# Designing a nanobody against a bacterial immunoglobulin-like domain

The target is the bacterial spore germination immunoglobulin-like domain-containing protein from Actinomycetes.

Target sequence: MASISTLSVTGTASTREKVALPDGGVLTVKLVSPDGEVLAASASVAGDGPTPFELSVDAALVPDPDTLRLWAMLRTDVGVWGTPELVTVREELQLSRVDA

Starting nanobody, numbered sequentially along the chain: QVQLQESGGGLVQAGGSLRLSCTTSGFTISTNIMSWFRQAPGEEREFVGEIWPSSGSTRYADSVKGRFTISRDNAKNTFYLQMNSLKTEDTAVYYCARLNYSYNSSGYSYSADPWGQGTQVTVSS

A model of the two together, with the target as the first chain:
Amino acid sequence: MASISTLSVTGTASTREKVALPDGGVLTVKLVSPDGEVLAASASVAGDGPTPFELSVDAALVPDPDTLRLWAMLRTDVGVWGTPELVTVREELQLSRVDA
Amino acid sequence: QVQLQESGGGLVQAGGSLRLSCTTSGFTISTNIMSWFRQAPGEEREFVGEIWPSSGSTRYADSVKGRFTISRDNAKNTFYLQMNSLKTEDTAVYYCARLNYSYNSSGYSYSADPWGQGTQVTVSS
């Protein structure tokens, strides 16, 4: 056990609208500091319905965990959803359509 | 091997003071979340306070705020709880721990990795 204390962030992401999503979409989630630095990132295969995500970062890199934010993007064959603005860390991310 | 060992517990009269020590090996306290918890008989383990690794910021449970102070000595890999103005309700086994935090469906939760073995503090009236 030579590891360092960690802060992990888990949750699910789903589209705000009820839409049927094809298989093979990609959900990207980033944990972002107040200075705009990406502290952790994950990519997951997404389908119809909520997609789980997991991120982990060394606690020493996070002066105040209440300042952390999430950015997310779901790319599919039928559109792109995301977080137009950074959001607070939470269990359920509600993604908005962001492509033209 | 990661180990935590509490010491400094004992019997003290209300209004008195004690200083607990947590000596660690197998990891560096300055890069970890270090915390104190306590457990009275028949009760669940209760958060007392913690020190955060990068900032050195401390926070405390409301029941001990202003009376207890956390500090660390990185050269000795040792972490302290100074307890002043002790009350009979402070009677408990005190544990040190290294924590990990999880942000999930309920907000923050924690897990100890690991707990210390505990040291008894008894405050008599």

Every structure and outcome here is a computed prediction rather than a measurement.

1. Predicted binding with N32→Y + R98→Q + Y101→S worsens. In the starting binder, N32 in CDR1 hydrogen-bonds to target S5, R98 in CDR3 to the backbone of target S3, and Y101 pairs backbone to backbone with target T6 and S8. The candidate has no reliable modelled pose, so the loss can't be traced to one mutation. The starting design remains the parent sequence.

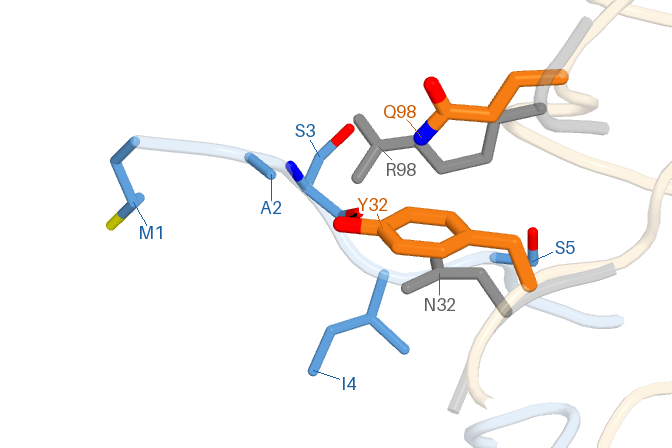
N32→Y + R98→Q beside target S3, I4 and S5, with old side chains in gray, new ones in orange and target residues in blue. Throughout, dashed lines are the polar contacts of just the one model drawn; the discussion ignores those that don't recur across predictions.

2. The predicted verdict on I33→E + S55→N + R98→Y is much worse binding. Binder I33 rests against target S5 and A59, while S55 in CDR2 only grazes target P63. Putting a charge in the isoleucine's place could be costly, as could losing the arginine's bond to target S3, but the candidate's placement is too uncertain to tell.

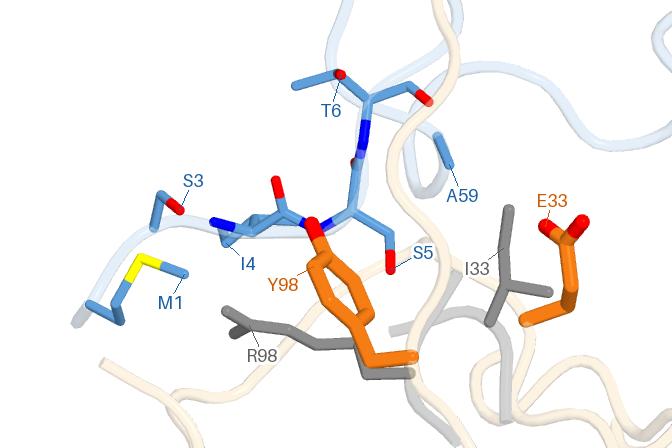
I33→E + R98→Y overlaid on the parent's pose, near target S3, S5 and A59.

3. When Y103→H is applied, the modelled grip on the target strengthens. This CDR3 position keeps its backbone pairing with target S8 and T10 and its packing against target V9 and V89. The smaller, polar ring also touches and hydrogen-bonds to target E91, which may explain the gain. Elsewhere, binder S55 gains a bond to the backbone of target P63, and binder Y108 loses its bond to target P65. This candidate becomes the parent sequence.

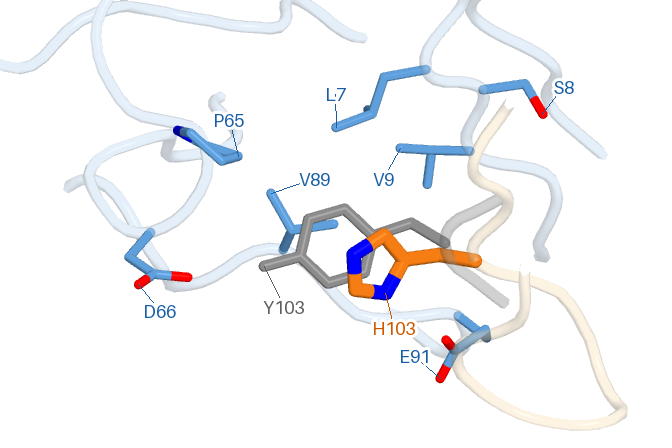
Y103→H among target S8, V9, V89 and E91.

4. Predicted binding with S102→T + H103→Q + S105→G improves. Binder T102 leans on target S8 where serine made a hydrogen bond. Q103 keeps the strand pairing but trades the bond to target E91 for one to the backbone of target P65, and G105 brushes target V89 and R90. Between them, binder N104 now pairs its backbone with target E91. Glycine's flexibility may let the loop settle there, though no mutation is tested alone. All three are carried forward.

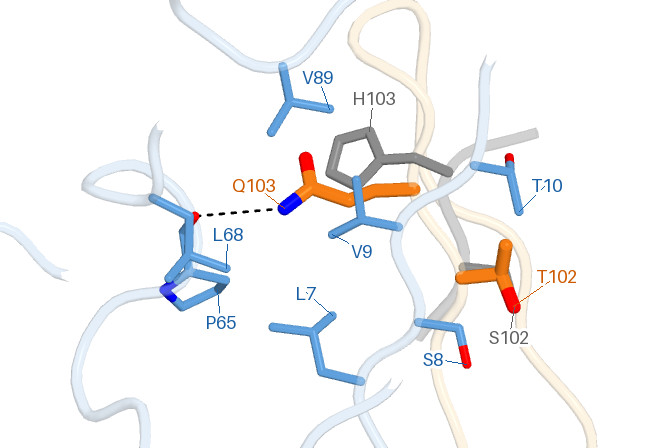
S102→T + H103→Q with target S8, T10, P65 and V89.

5. For S57→R in the binder, the computed verdict is steady binding. The CDR2 serine has no lasting contact, whereas arginine reaches target D64 and forms a salt bridge. Meanwhile, binder Q103 loses its bond to target P65 and binder S106 its packing on target E91. These changes may cancel out, or the bridge may simply add little. The parent sequence is kept.

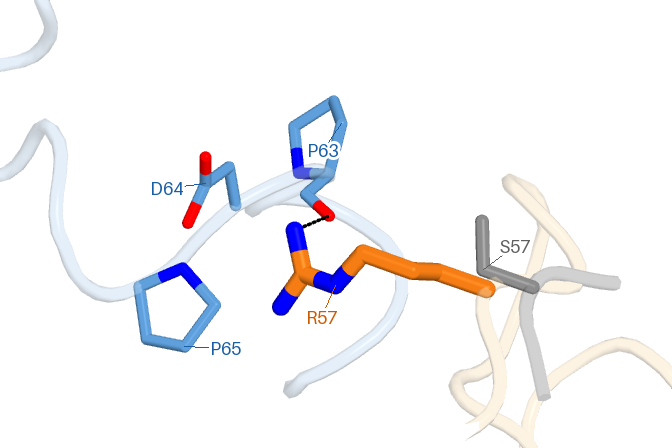
S57→R beside target P63, D64 and P65.

6. With S106→G applied, binding is expected to weaken. Binder S106 lies against target E91 and hydrogen-bonds to it, and glycine has no side chain to do that job. Binder N104 also stops packing on that glutamate, and Q103 loses its bond to target P65. A looser hold around target E91 is a plausible cause, and the mutation is dropped.

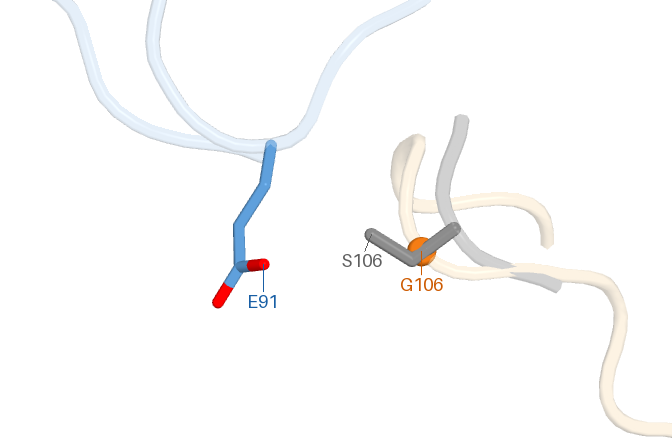
S106→G next to target E91.

7. Predicted binding with N104→K worsens. Lysine forms a salt bridge with target E91, but the asparagine's hydrogen bonds to that residue go, including the backbone pairing. Binder S106 lets go of the glutamate too, and Q103 again loses its bond to target P65. A complementary charge seems a poor exchange for a network of short polar side chains, so N104 stays.

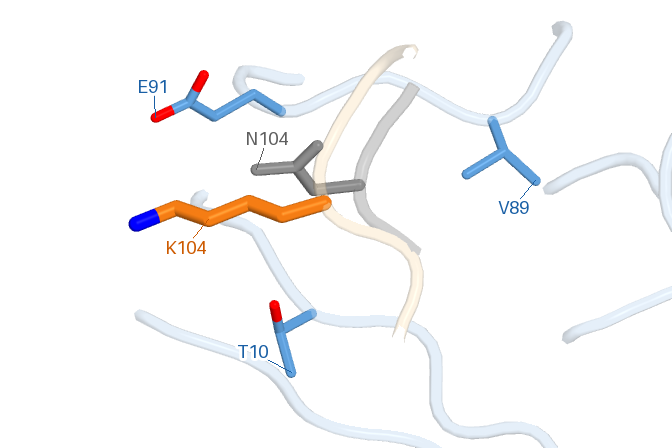
N104→K with target T10, V89 and E91.

8. The computed verdict on Y101→S + Q103→W + G105→W is far weaker binding. Binder Y101 and Q103 pair with the target strand from T6 to T10, and G105 sits by target V89 and R90. Bulky tryptophans might crowd this stretch, and serine favors strands less than tyrosine does. With no dependable pose for the candidate, both ideas are guesses.

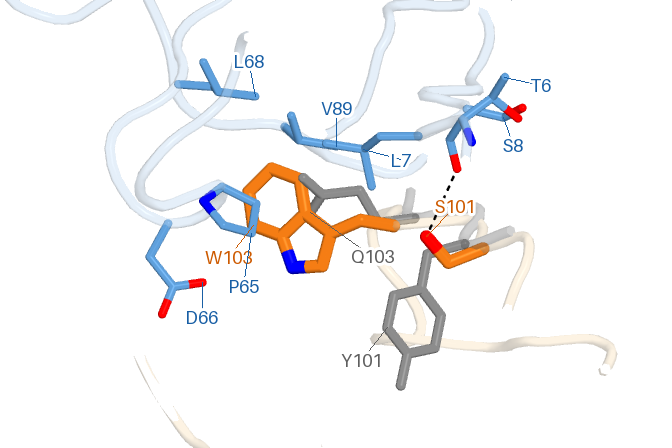
Y101→S + Q103→W near target T6, S8, P65 and V89.

9. When T31→W + I33→V + S54→M is applied, modelled binding weakens. Binder W31 only skims target I4 and A60, as threonine did, while M54 gains packing against target A60. The shorter V33 keeps its hold on target S5 but no longer reaches A59. Binder Q103 also loses its bond to target P65, and S106 its packing on target E91. The methionine's added contact apparently doesn't cover these losses, and the parent sequence stands.

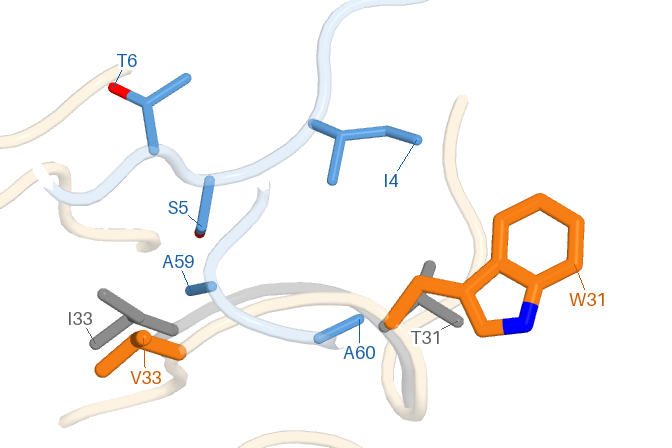
T31→W + I33→V beside target I4, S5, A59 and A60.

10. Predicted binding with N32→R + Y101→H + G105→E worsens sharply. Binder N32 is a compact partner for both the backbone and side chain of target S5, a role that a long arginine may fill badly. A glutamate at binder position 105 could also repel target E91. The candidate finds no convincing pose in which to check either possibility.

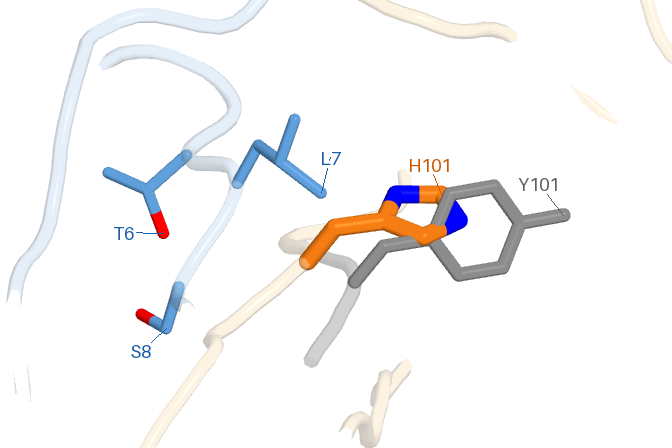
Y101→H overlaid on the parent's pose, alongside target T6, L7 and S8.

11. For G107→N, the predicted verdict is about the same binding. The new CDR3 side chain lightly touches target E91, where glycine had no stable contact. Binder N104 gives up its backbone pairing with target E91 and bonds to target T10 instead, while W52 and Q103 lose contacts with target P63 and P65, respectively. It looks like an even trade, and the parent sequence is unchanged.

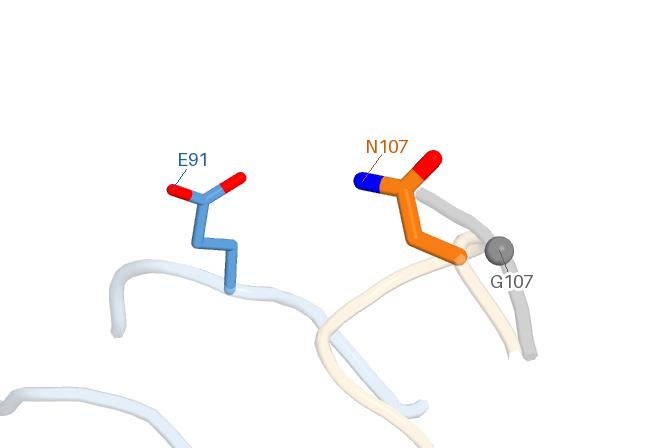
G107→N near target E91.

12. With I33→T + P53→Y + N100→M applied, binding is expected to weaken greatly. In the parent, binder I33 and P53 both rest on target A59, and N100 hydrogen-bonds to the backbone and side chain of target T6. Methionine can't reproduce those bonds, and tyrosine may be too large to sit against the target helix. No trustworthy pose emerges to separate the effects.

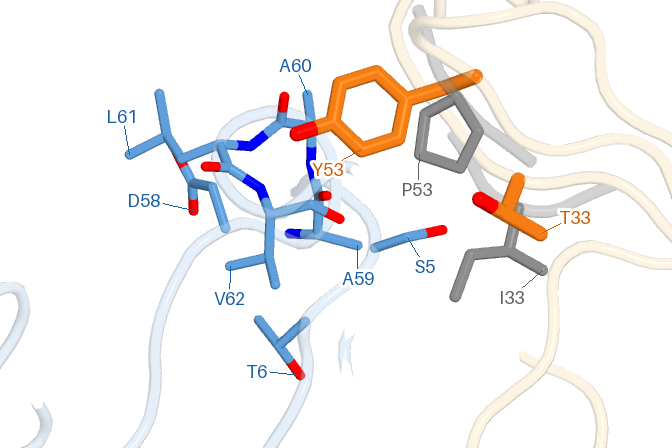
I33→T + P53→Y overlaid on the parent's pose, near target S5, A59 and A60.

13. Predicted binding with W52→L + N100→L + Y101→K falls steeply. Binder W52 in CDR2 lies against target P63 and P65 and donates a hydrogen bond to the backbone of target V62. Leucine's side chain can make neither that bond nor those of binder N100 to target T6. The candidate can't be placed reliably, but it plausibly disturbs both patches at once.

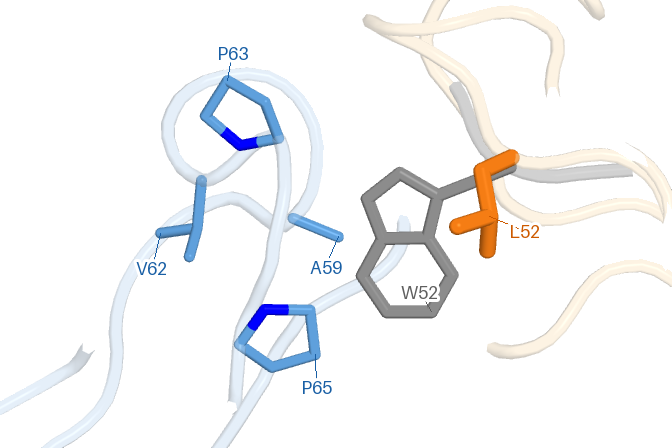
W52→L overlaid on the parent's pose, with target A59, V62, P63 and P65.

14. The computed verdict on D113→Q is much worse binding. Binder D113, late in CDR3, has only a glancing contact with target S3, and glutamine has no steady one. That difference doesn't explain so large a drop. Farther away, binder W52 loses its bond to target V62 and its packing on target P63, among other shifts, so the aspartate may help shape the binding loops. It stays in the parent sequence.

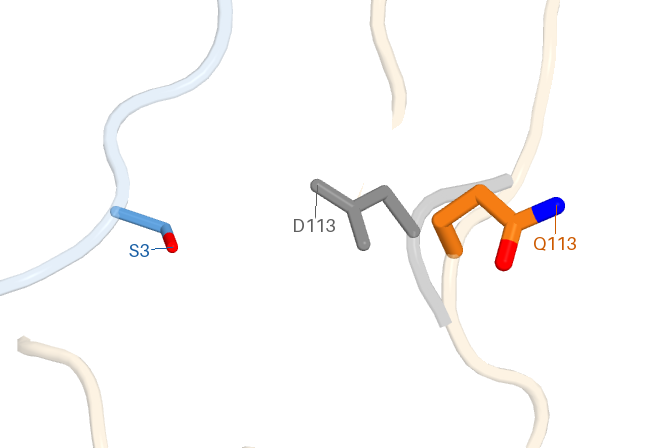
D113→Q beside target S3.

15. When S57→R + G107→N + S111→T is applied, predicted binding strengthens. Binder R57 forms its salt bridge with target D64, N107 hydrogen-bonds to target E91, and T111, like the serine before it, has no regular target contact. Binder N104 gains bonds to target T10 and loses its backbone pairing with target E91, while S106 and Q103 lose their bonds to target E91 and P65. Neither S57→R nor G107→N helps alone, so small gains may be adding up, or T111 may act indirectly. This candidate becomes the parent sequence.

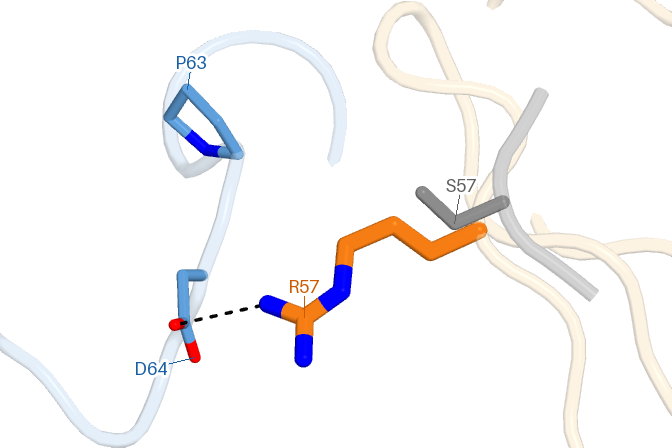
S57→R with target P63 and D64.

16. Modelled binding with N32→H + Y101→L + Q103→D worsens greatly. All three binder positions line the target segment from S5 to T10. Aspartate is a poor strand former and would put a negative charge by target V89, while histidine may not match the asparagine's bonds to target S5. The pose is too uncertain to confirm either reading, and the candidate is set aside.

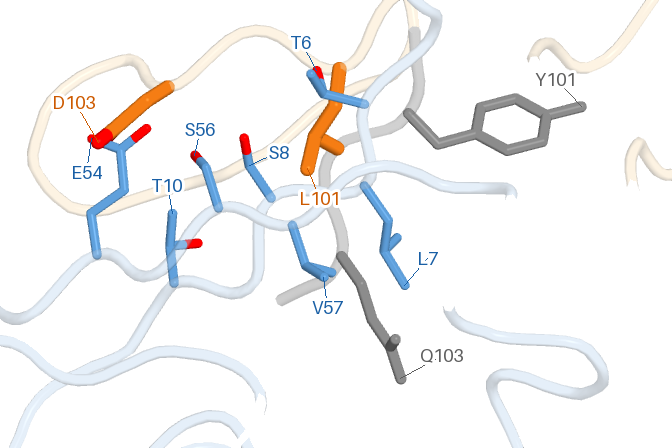
Y101→L + Q103→D overlaid on the parent's pose, along target T6, L7, S8 and T10.

17. For W52→M, the predicted verdict is far weaker binding. Methionine still touches target P65 but loses the packing on target P63 and the hydrogen bond to the backbone of target V62. A new contact between binder Y101 and target L7 doesn't compensate. This single mutation suggests that being hydrophobic isn't enough here, and that the site suits tryptophan's broad ring and NH donor. W52 stays.

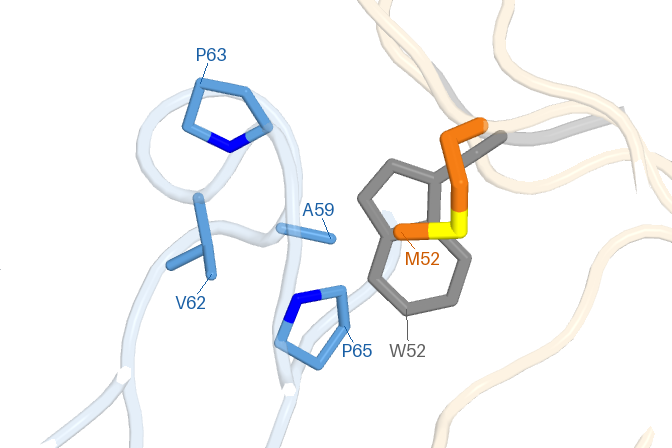
W52→M among target A59, V62, P63 and P65.

The best design is candidate 15, which is predicted to bind far better than the starting nanobody and has a confidently modelled interface. Relative to the start, it carries S57→R + S102→T + Y103→Q + S105→G + G107→N + S111→T.

Final sequence: QVQLQESGGGLVQAGGSLRLSCTTSGFTISTNIMSWFRQAPGEEREFVGEIWPSSGRTRYADSVKGRFTISRDNAKNTFYLQMNSLKTEDTAVYYCARLNYTQNGSNYSYTADPWGQGTQVTVSS

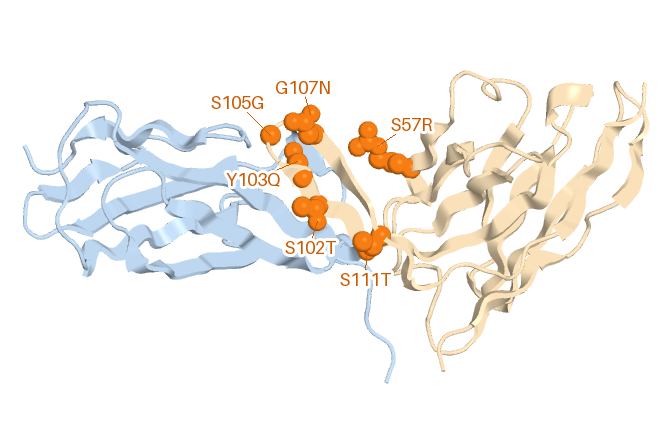
The final complex, with the target in pale blue, the binder in pale orange and side chains that differ from the start as orange spheres.

The predictions favor a binder whose CDR3 runs along the target strand from T6 to T10, pairing through the backbone at binder positions 101 and 103. At 103, histidine outperforms tyrosine, and glutamine is part of a further gain. Binder N32, R98 and N100 supply hydrogen bonds to target S5, S3 and T6, while I33 and P53 provide nonpolar packing on target A59. Every candidate that changes these five or Y101 fares worse, though always with several mutations at once.

Around target E91, the models prefer small, neutral, polar side chains: binder N104, S106 and N107, with a flexible G105 among them. The target's V62 to P65 stretch calls for tryptophan at binder position 52, and arginine at 57 can pair with target D64, although a gain appears only in combination. The predictions argue against replacing binder W52 or D113, removing the side chain of S106, putting lysine at 104, or loading the strand-pairing segment with bulky or charged residues.